# Antibody Fv swaps against a DUF3343 domain-containing protein

The target, a DUF3343 domain-containing protein from Spirochaetota: MNQFIATFHSQYGAVQFLKHARDYHIDCRLAPVPRILSSSCGTCAYYTYKDWNPGFVMKDLESIYKASDTSYELVFSNEDTL

The starting antibody Fv: VH: EVQLVESGGGLVQPKGSLKLSCAASGFTFSDYTMNWVRQAPGKGLEWVARIRDKILDYVTYYADSVKDRFTISRDDSQSMLYLQMNNLKTEDTAMYYCVRGGFDYWGQGTSVTVSS VL: DIQMTQSPASLSASVGETVTITCRASGNIYHVLAWFQQKQGKSPQLLVYNADDLADGVPSRFSGSGSGTQYSLKINSLQPEDFGSYYCQHGSVSSTTFGGGTKLEIK

Predicted complex (target, then binder):
């Protein structure tokens, strides 16, 4: 199981992601964006999953990071796919 | 205890209509995505439709096989899920299950037979 | 859309045997896969979600595994109550797909 952080363009996007994650039995919580990460919205979603999944991509999703104790690895950015 | 109870199945002629209902209890219905899944006699499971909760604007999705003929809807105040089935075909004959998002709770099903 | 191919379509086994049912996806599904058991005349029941997490009340003789496009359900030490049909399932935001099913019959 890996820890991920999803960032969003809006608070509405964060709420949509939380509901989606719960429909798939994925532990997910909303929290303030860590200071080291840049985000359009101050709220992010922390979730635990086995792997990064393109099926988590949705309209207001900004970026997904894989978190470790000391670092954040960017694994997806919606801006790169516009 | 989570319960999902379907009703409204029966015998209907081709090109006819039928409305299925599902009464939900034992959980906060308005917080959940809801689905219909069907199973033709002796066949496997086929997802039919889903409807999101209010926060997701009640967005609906349909399997290609039923698109434009079936309409999923819900009444959160009554904890009811519905499936309006129009222009029915013999291949729509199946047991229809009401299923909570996460697919962890299924109703007992209601049988629909489309036959001349 | 992701297509799910389940094998075998049917399987005969004796009580006490170990069996494996497989499910192949047409593309990477990133562990978003569930397994369901359906006994004759009953509604399906969730066994496994997220590829390898057991649902509440499911005996530990059931286990899920896999990654990428290949996933399996293993049943150790078959019991009489384990005979029935098994389905894998993958879902996205807009759709859900079941495998074709596996009938597990007593030998």
């Amino acid at each position: 199981m890996n820890q991920f952080i999803a960032t969003f363009h809006s608070q509405y996007g964060a709420v949509q992601f939380l509901k989606h994650a719960r429909d798939y039995h994925i532990d997910c919580r909303l929290a303030p964006v860590p200071r080291i990460l840049s985000s359009s919205c101050g709220t992010c979603a922390y979730y635990t999953y086995k792997d990064w999944n393109p099926g988590f991509v949705m309209k207001d999703l900004e970026s997904i990071y894989k978190a470790s104790d000391t670092s954040y690895e960017l694994v997806f950015s919606n801006e790169d796919t516009l | 205890e989570v319960q999902l109870v379907e009703s409204g199945g029966g015998l209907v002629q081709p090109k006819g209509s039928l409305k299925l209902s599902c009464a939900a209890s034992g959980f906060t219905f308005s917080d959940y995505t809801m689905n219909w899944v069907r199973q033709a006699p002796g066949k496997g499971l086929e997802w039919v439709a889903r409807i999101r909760d209010k926060i997701l604007d009640y967005v609906t999705y349909y399997a290609d096989s039923v698109k434009d003929r079936f309409t999923i809807s819900r009444d959160d105040s009554q904890s009811m899920l519905y499936l309006q089935m129009n222009n029915l075909k013999t291949e729509d004959t199946a047991m229809y299950y009401c299923v909570r998002g996460g697919f962890d709770y299924w109703g007992q099903g209601t049988s629909v037979t489309v036959s001349s | 859309d992701i297509q799910m191919t389940q094998s075998p379509a049917s399987l005969s086994a004796s009580v006490g045997e170990t069996v494996t049912i497989t499910c192949r996806a047409s593309g990477n599904i990133y562990h978003v896969l569930a397994w369901f058991q359906q006994k004759q005349g009953k509604s399906p029941q969730l066994l496994v979600y997220n590829a390898d997490d057991l649902a509440d009340g499911v005996p530990s003789r059931f286990s899920g595994s896999g990654s990428g496009t290949q996933y399996s359900l293993k049943i150790n030490s078959l019991q009489p109550e384990d005979f029935g049909s098994y389905y894998c399932q993958h879902g996205s935001v807009s759709s859900t797909t079941f495998g074709g099913g596996t009938k597990l019959e007593i030998k």

The site spans a helical stretch from Tyr12 to Tyr24, the loop at His25, and a second patch from Tyr49 to Pro54. VH mainly faces the helix, while VL reaches Tyr24, His25 and the second patch. Binder residues are labelled VH or VL and numbered sequentially along each chain; unlabelled residues belong to the target. All structures and effects on binding are computed, not measured.

## VL Y30S

VL Y30S, compared with the starting design, is predicted to reduce affinity. In CDR-L1, VL Tyr30 rests against Asn53 and Pro54 and makes a backbone hydrogen bond with the target's Tyr49. The mutant cannot be placed reliably, but serine probably lacks the surface to replace a ring against proline.

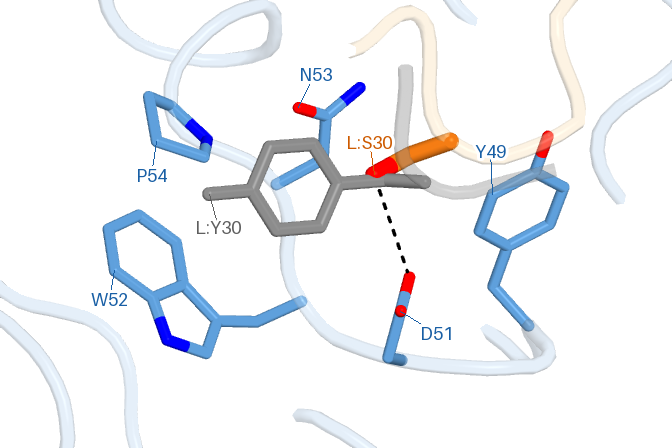
VL Y30S near the target's Tyr49, Asn53 and Pro54, with the old side chain gray, the new one orange and target residues blue. Here and below, any dashes link polar atoms that lie close in one sampled model; only those that persist from model to model count as bonds in the text.

## VL V32Q

The VL V32Q form of the binder is predicted to grip the target far more tightly. VL Val32, in CDR-L1, packs against Tyr24. Glutamine keeps the backbone hydrogen bond with the target's Tyr49, and its longer, polar side chain hydrogen-bonds to Asn53, which may explain the gain. This mutant becomes the best design so far.

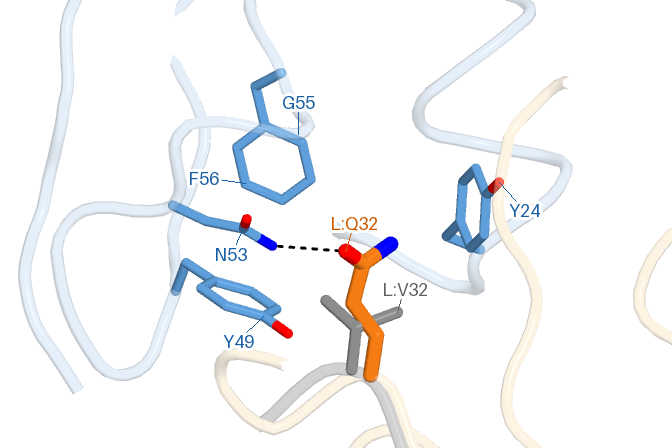
VL V32Q with the target's Tyr24, Tyr49 and Asn53.

## VH L56N + VL G91Y

Predicted binding improves after VH L56N + VL G91Y. In CDR-H2, VH Asn56 keeps leucine's contact with Gln16 and adds a hydrogen bond to its backbone. In CDR-L3, VL Tyr91 lays a ring against Tyr24, where glycine made a backbone hydrogen bond. VH Asp31 and VH Tyr32 also engage Arg22, while VL Gln32 loses its backbone bond. Neither swap can be credited alone, and both are carried forward.

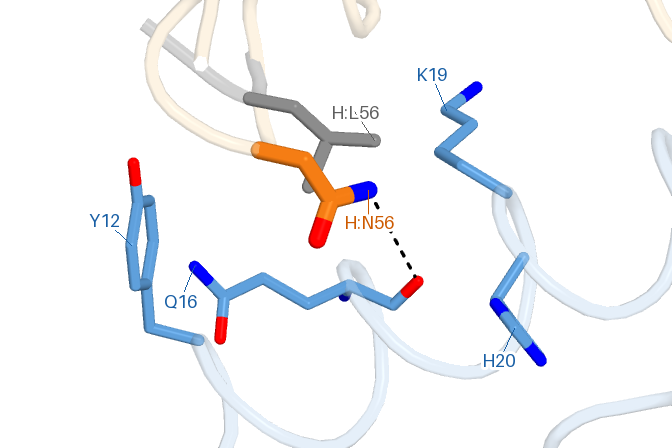
VH L56N with the target's Tyr12, Gln16, Lys19 and His20.

## VH R52Y

For mutant VH R52Y, predicted affinity is down. VH Arg52, in CDR-H2, forms a salt bridge with Asp23 that neutral tyrosine cannot make. The ring meets Lys19 instead, the pose shifts, and VH Asp31 loses its salt bridges to Lys19 and Arg22. New contacts, including a salt bridge from VH Asp53 to Lys19, apparently do not compensate, and arginine stays.

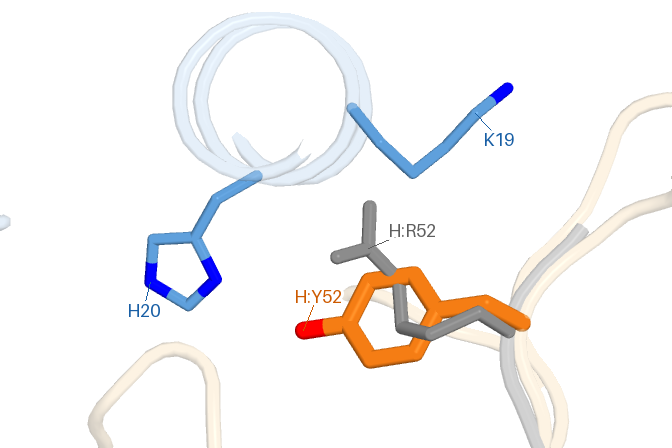
VH R52Y near the target's Lys19 and His20, with the old binder laid onto the new pose.

## VL Q32V

VL Q32V, compared with the best design so far, is predicted to enhance affinity. The restored valine gives up the hydrogen bond to Asn53 but still packs against Tyr24. VL Tyr91 now touches and hydrogen-bonds to Asp23, although the VH Asp31 salt bridge to Arg22 is lost.

Glutamine was favored earlier, so the preference seems to depend on context: perhaps a compact side chain fits better once VL Tyr91 also lies against Tyr24. Valine is carried forward.

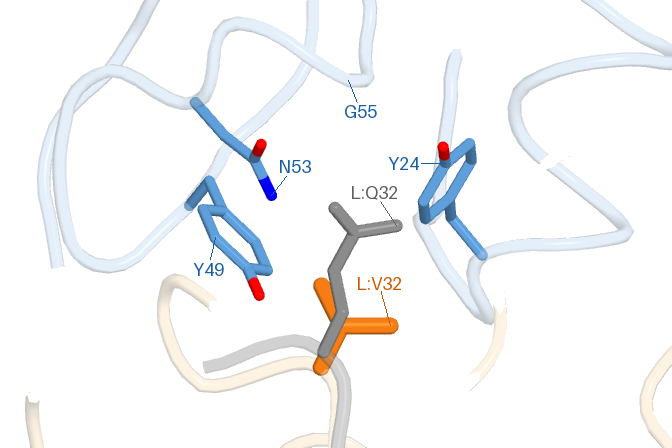
VL Q32V with the target's Tyr24, Tyr49 and Asn53.

## VH T33R

The VH T33R form is predicted to hold the target far less tightly and is set aside. VH Thr33, in CDR-H1, sits against Asp23 and hydrogen-bonds to it. No dependable structure emerges for the mutant. Arginine complements the charge, but it may be too long for this spot, especially with VH Arg52 already on the same carboxylate.

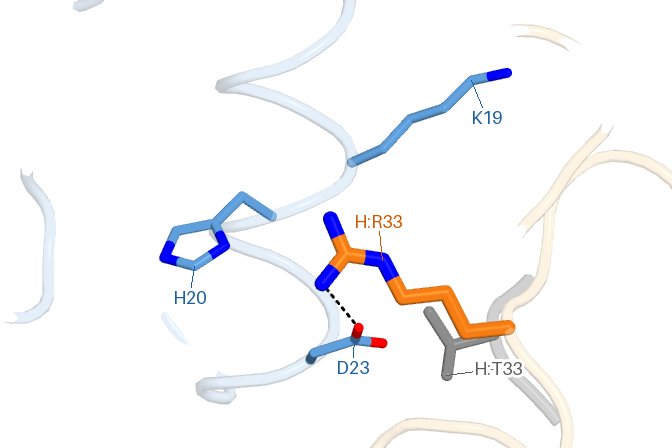
VH T33R with the target's Lys19, His20 and Asp23.

## VL Y49D

Predicted binding falls sharply after VL Y49D. VL Tyr49 is a framework residue, yet it packs against His25. The mutant's binding mode is uncertain, but a short, charged aspartate is probably a poor substitute for that broad aromatic surface. Tyrosine stays.

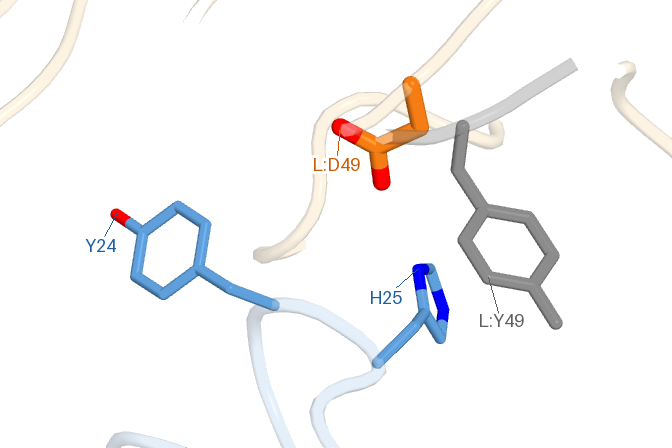
VL Y49D with the target's Tyr24 and His25.

## VH I55T + VH G101K

For mutant VH I55T + VH G101K, predicted affinity is far lower. VH Ile55, in CDR-H2, lies along Tyr12, Val15, Gln16 and Lys19, while VH Gly101, in CDR-H3, only grazes Asp23. Threonine could weaken the hydrophobic packing and lysine could crowd the interface. With both changed and no trustworthy pose, the cause remains open. Neither swap is kept.

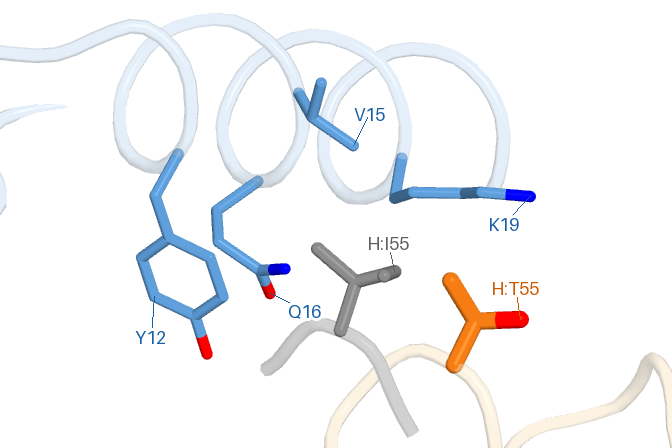
VH I55T with the target's Tyr12, Val15, Gln16 and Lys19.

## VL D52E

VL D52E, compared with the best design so far, is predicted to preserve affinity. In CDR-L2, the longer glutamate still touches Lys50 but loses aspartate's salt bridge to it. Neighboring VL Asp53 also pairs with Lys50, which may cushion the loss. The swap is not adopted.

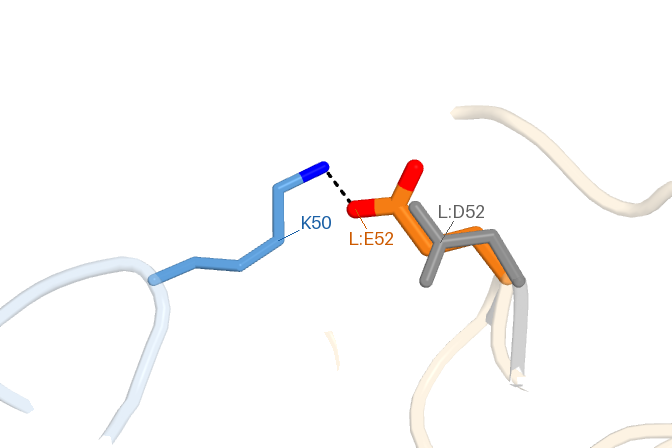
VL D52E with the target's Lys50.

## VH G102N

The VH G102N form is predicted to grip the target about as tightly. This CDR-H3 position keeps its backbone hydrogen bond with His25, and asparagine adds packing against Asp23 and His25. Meanwhile VL Tyr91 loses its hydrogen bond to Asp23, so gain and loss may cancel. Glycine stays.

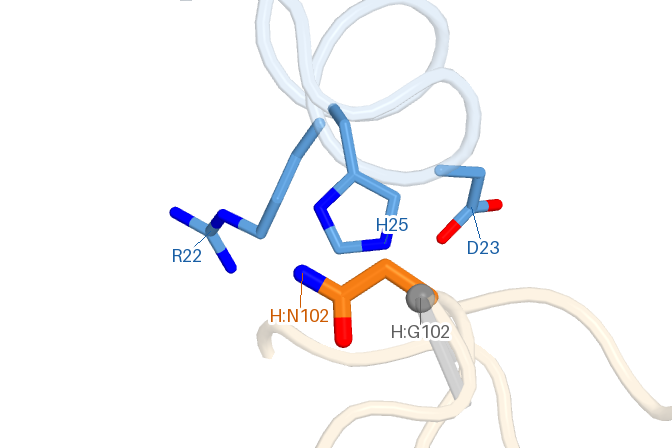
VH G102N with the target's Arg22, Asp23 and His25.

## VH D31Y + VH D53F

Predicted binding weakens after VH D31Y + VH D53F. In CDR-H1, VH Tyr31 keeps the backbone hydrogen bond with Arg22 but forfeits the salt bridge to Lys19. In CDR-H2, VH Phe53 touches Lys19 as aspartate did. VH Arg52 gains a hydrogen bond to His20, but VH Ile55 leaves Lys19 and VH Asn56 leaves Gln16. Removing negative charge beside a lysine is a plausible cause, though the swaps cannot be separated. Both are dropped.

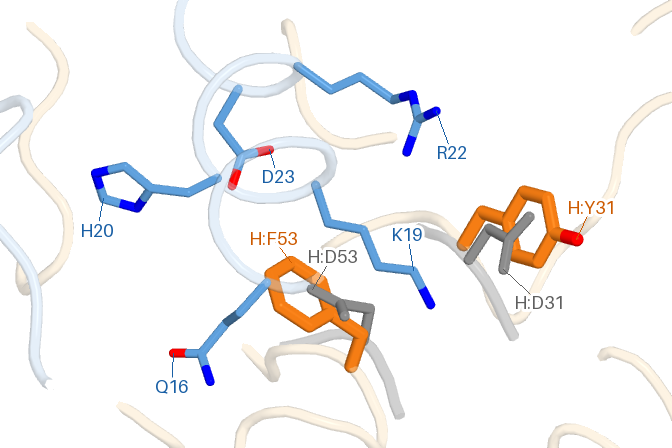
VH D31Y + VH D53F with the target's Gln16, Lys19, Arg22 and Asp23.

## VH T33N

For mutant VH T33N, predicted affinity is lower. Asparagine touches and hydrogen-bonds to Asp23 just as threonine does. However, VH Arg52 loses its salt bridge to Asp23, and VH Ile55 and VH Asn56 lose some of their hold on the helix. The slightly larger side chain seems to disturb its neighbors, so threonine stays.

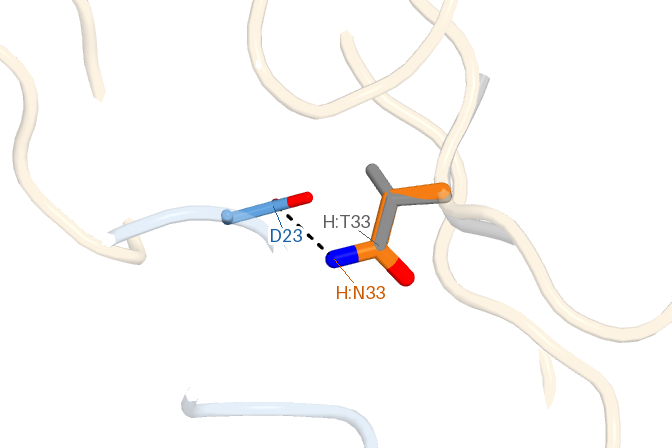
VH T33N with the target's Asp23.

## VH N56F

VH N56F, compared with the best design so far, is predicted to leave affinity about the same. Phenylalanine packs against Gln16 without hydrogen-bonding to its backbone. VH Arg52 gains a hydrogen bond to His20 and VH Asp53 a salt bridge to Lys19, possibly offsetting that loss. Asparagine is retained, though its hydrogen bond appears dispensable.

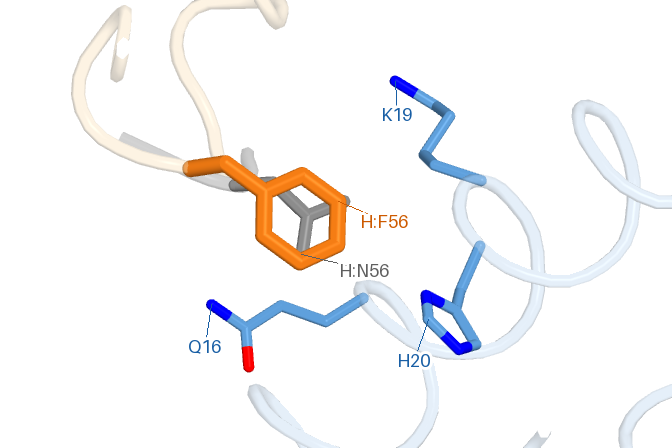
VH N56F with the target's Gln16, Lys19 and His20.

## VH T33S

The VH T33S form is predicted to hold the target about as firmly. Serine loses threonine's packing on Asp23 but keeps the hydrogen bond, and VL Val93 regains contact with His20. Taken with the arginine and asparagine mutants, this suggests that a small hydroxyl side chain is what suits the position. Threonine remains in place.

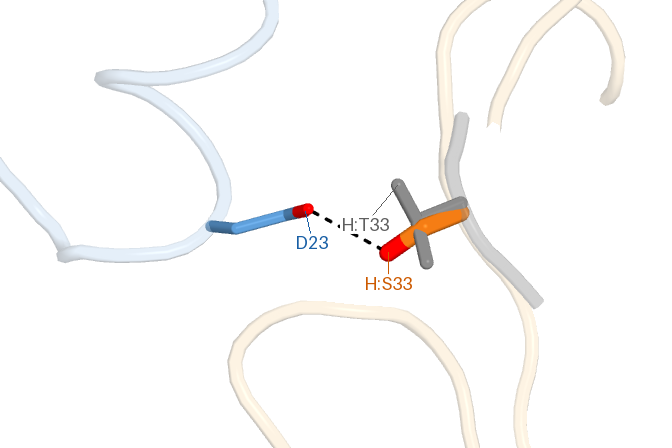
VH T33S with the target's Asp23.

## VL D53E

Predicted binding is essentially unchanged after VL D53E. Both acids form a salt bridge from CDR-L2 to Lys50, whose flexible side chain can presumably adjust to the extra length. The swap is not carried forward.

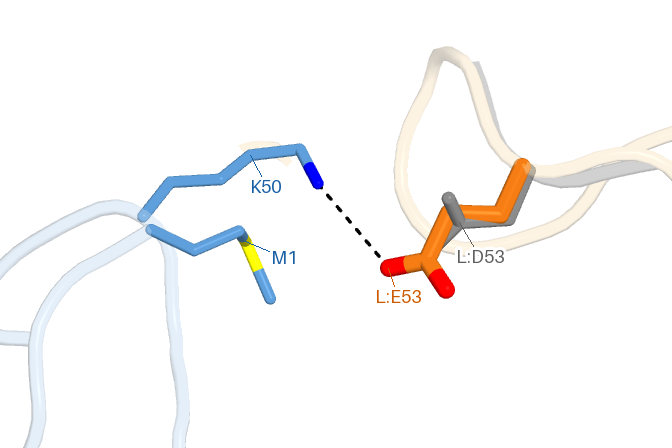
VL D53E with the target's Met1 and Lys50.

## VL D53N + VL Y91M

For mutant VL D53N + VL Y91M, predicted affinity is level. Neutral VL Asn53 loses the salt bridge and only brushes Lys50. VL Met91 still packs against Asp23 and Tyr24, but lacks tyrosine's hydrogen bond to Asp23. VH Asp104 now touches His25, and VL Val93 makes a backbone hydrogen bond with Tyr24. These gains may balance the losses. Neither swap is kept.

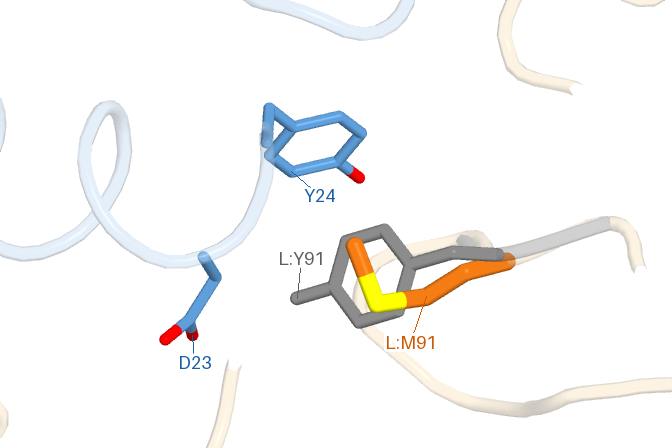
VL Y91M with the target's Asp23 and Tyr24.

## The best design

The best design overall is the one reached after VL Q32V: VH: EVQLVESGGGLVQPKGSLKLSCAASGFTFSDYTMNWVRQAPGKGLEWVARIRDKINDYVTYYADSVKDRFTISRDDSQSMLYLQMNNLKTEDTAMYYCVRGGFDYWGQGTSVTVSS VL: DIQMTQSPASLSASVGETVTITCRASGNIYHVLAWFQQKQGKSPQLLVYNADDLADGVPSRFSGSGSGTQYSLKINSLQPEDFGSYYCQHYSVSSTTFGGGTKLEIK

It differs from the start only by VH L56N + VL G91Y. It is predicted to bind far better, with a confidently modelled interface.

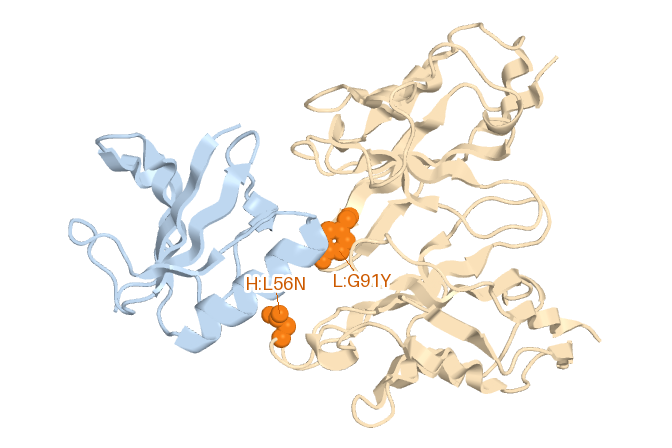
The final complex, with the target pale blue, the binder pale orange and the side chains that differ from the start as orange spheres.

## What the target wants from a binder

Around Asp23, the predictions favor a small hydroxyl residue at VH 33 and arginine at VH 52. They disfavor arginine or asparagine at VH 33, even when the direct hydrogen bond survives, as it does with asparagine. They also favor keeping the tyrosines at VL 30, against Asn53 and Pro54, and VL 49, against His25. Small polar replacements are best avoided at both.

Along the helix, the predictions support hydrophobic VH Ile55, glycine at VH 101 and acids at VH 31 and VH 53, although these were tested only in paired swaps. Tyr24 seems suited to a sizeable side chain at VL 91, tyrosine or possibly methionine. With tyrosine there, valine is favored at VL 32; in the starting design, glutamine is.

VH 56 and VH 102 appear more tolerant. So do VL 52 and VL 53 beside Lys50, where either salt bridge can go with little predicted cost, though every mutant tested keeps an acid at one of them at least.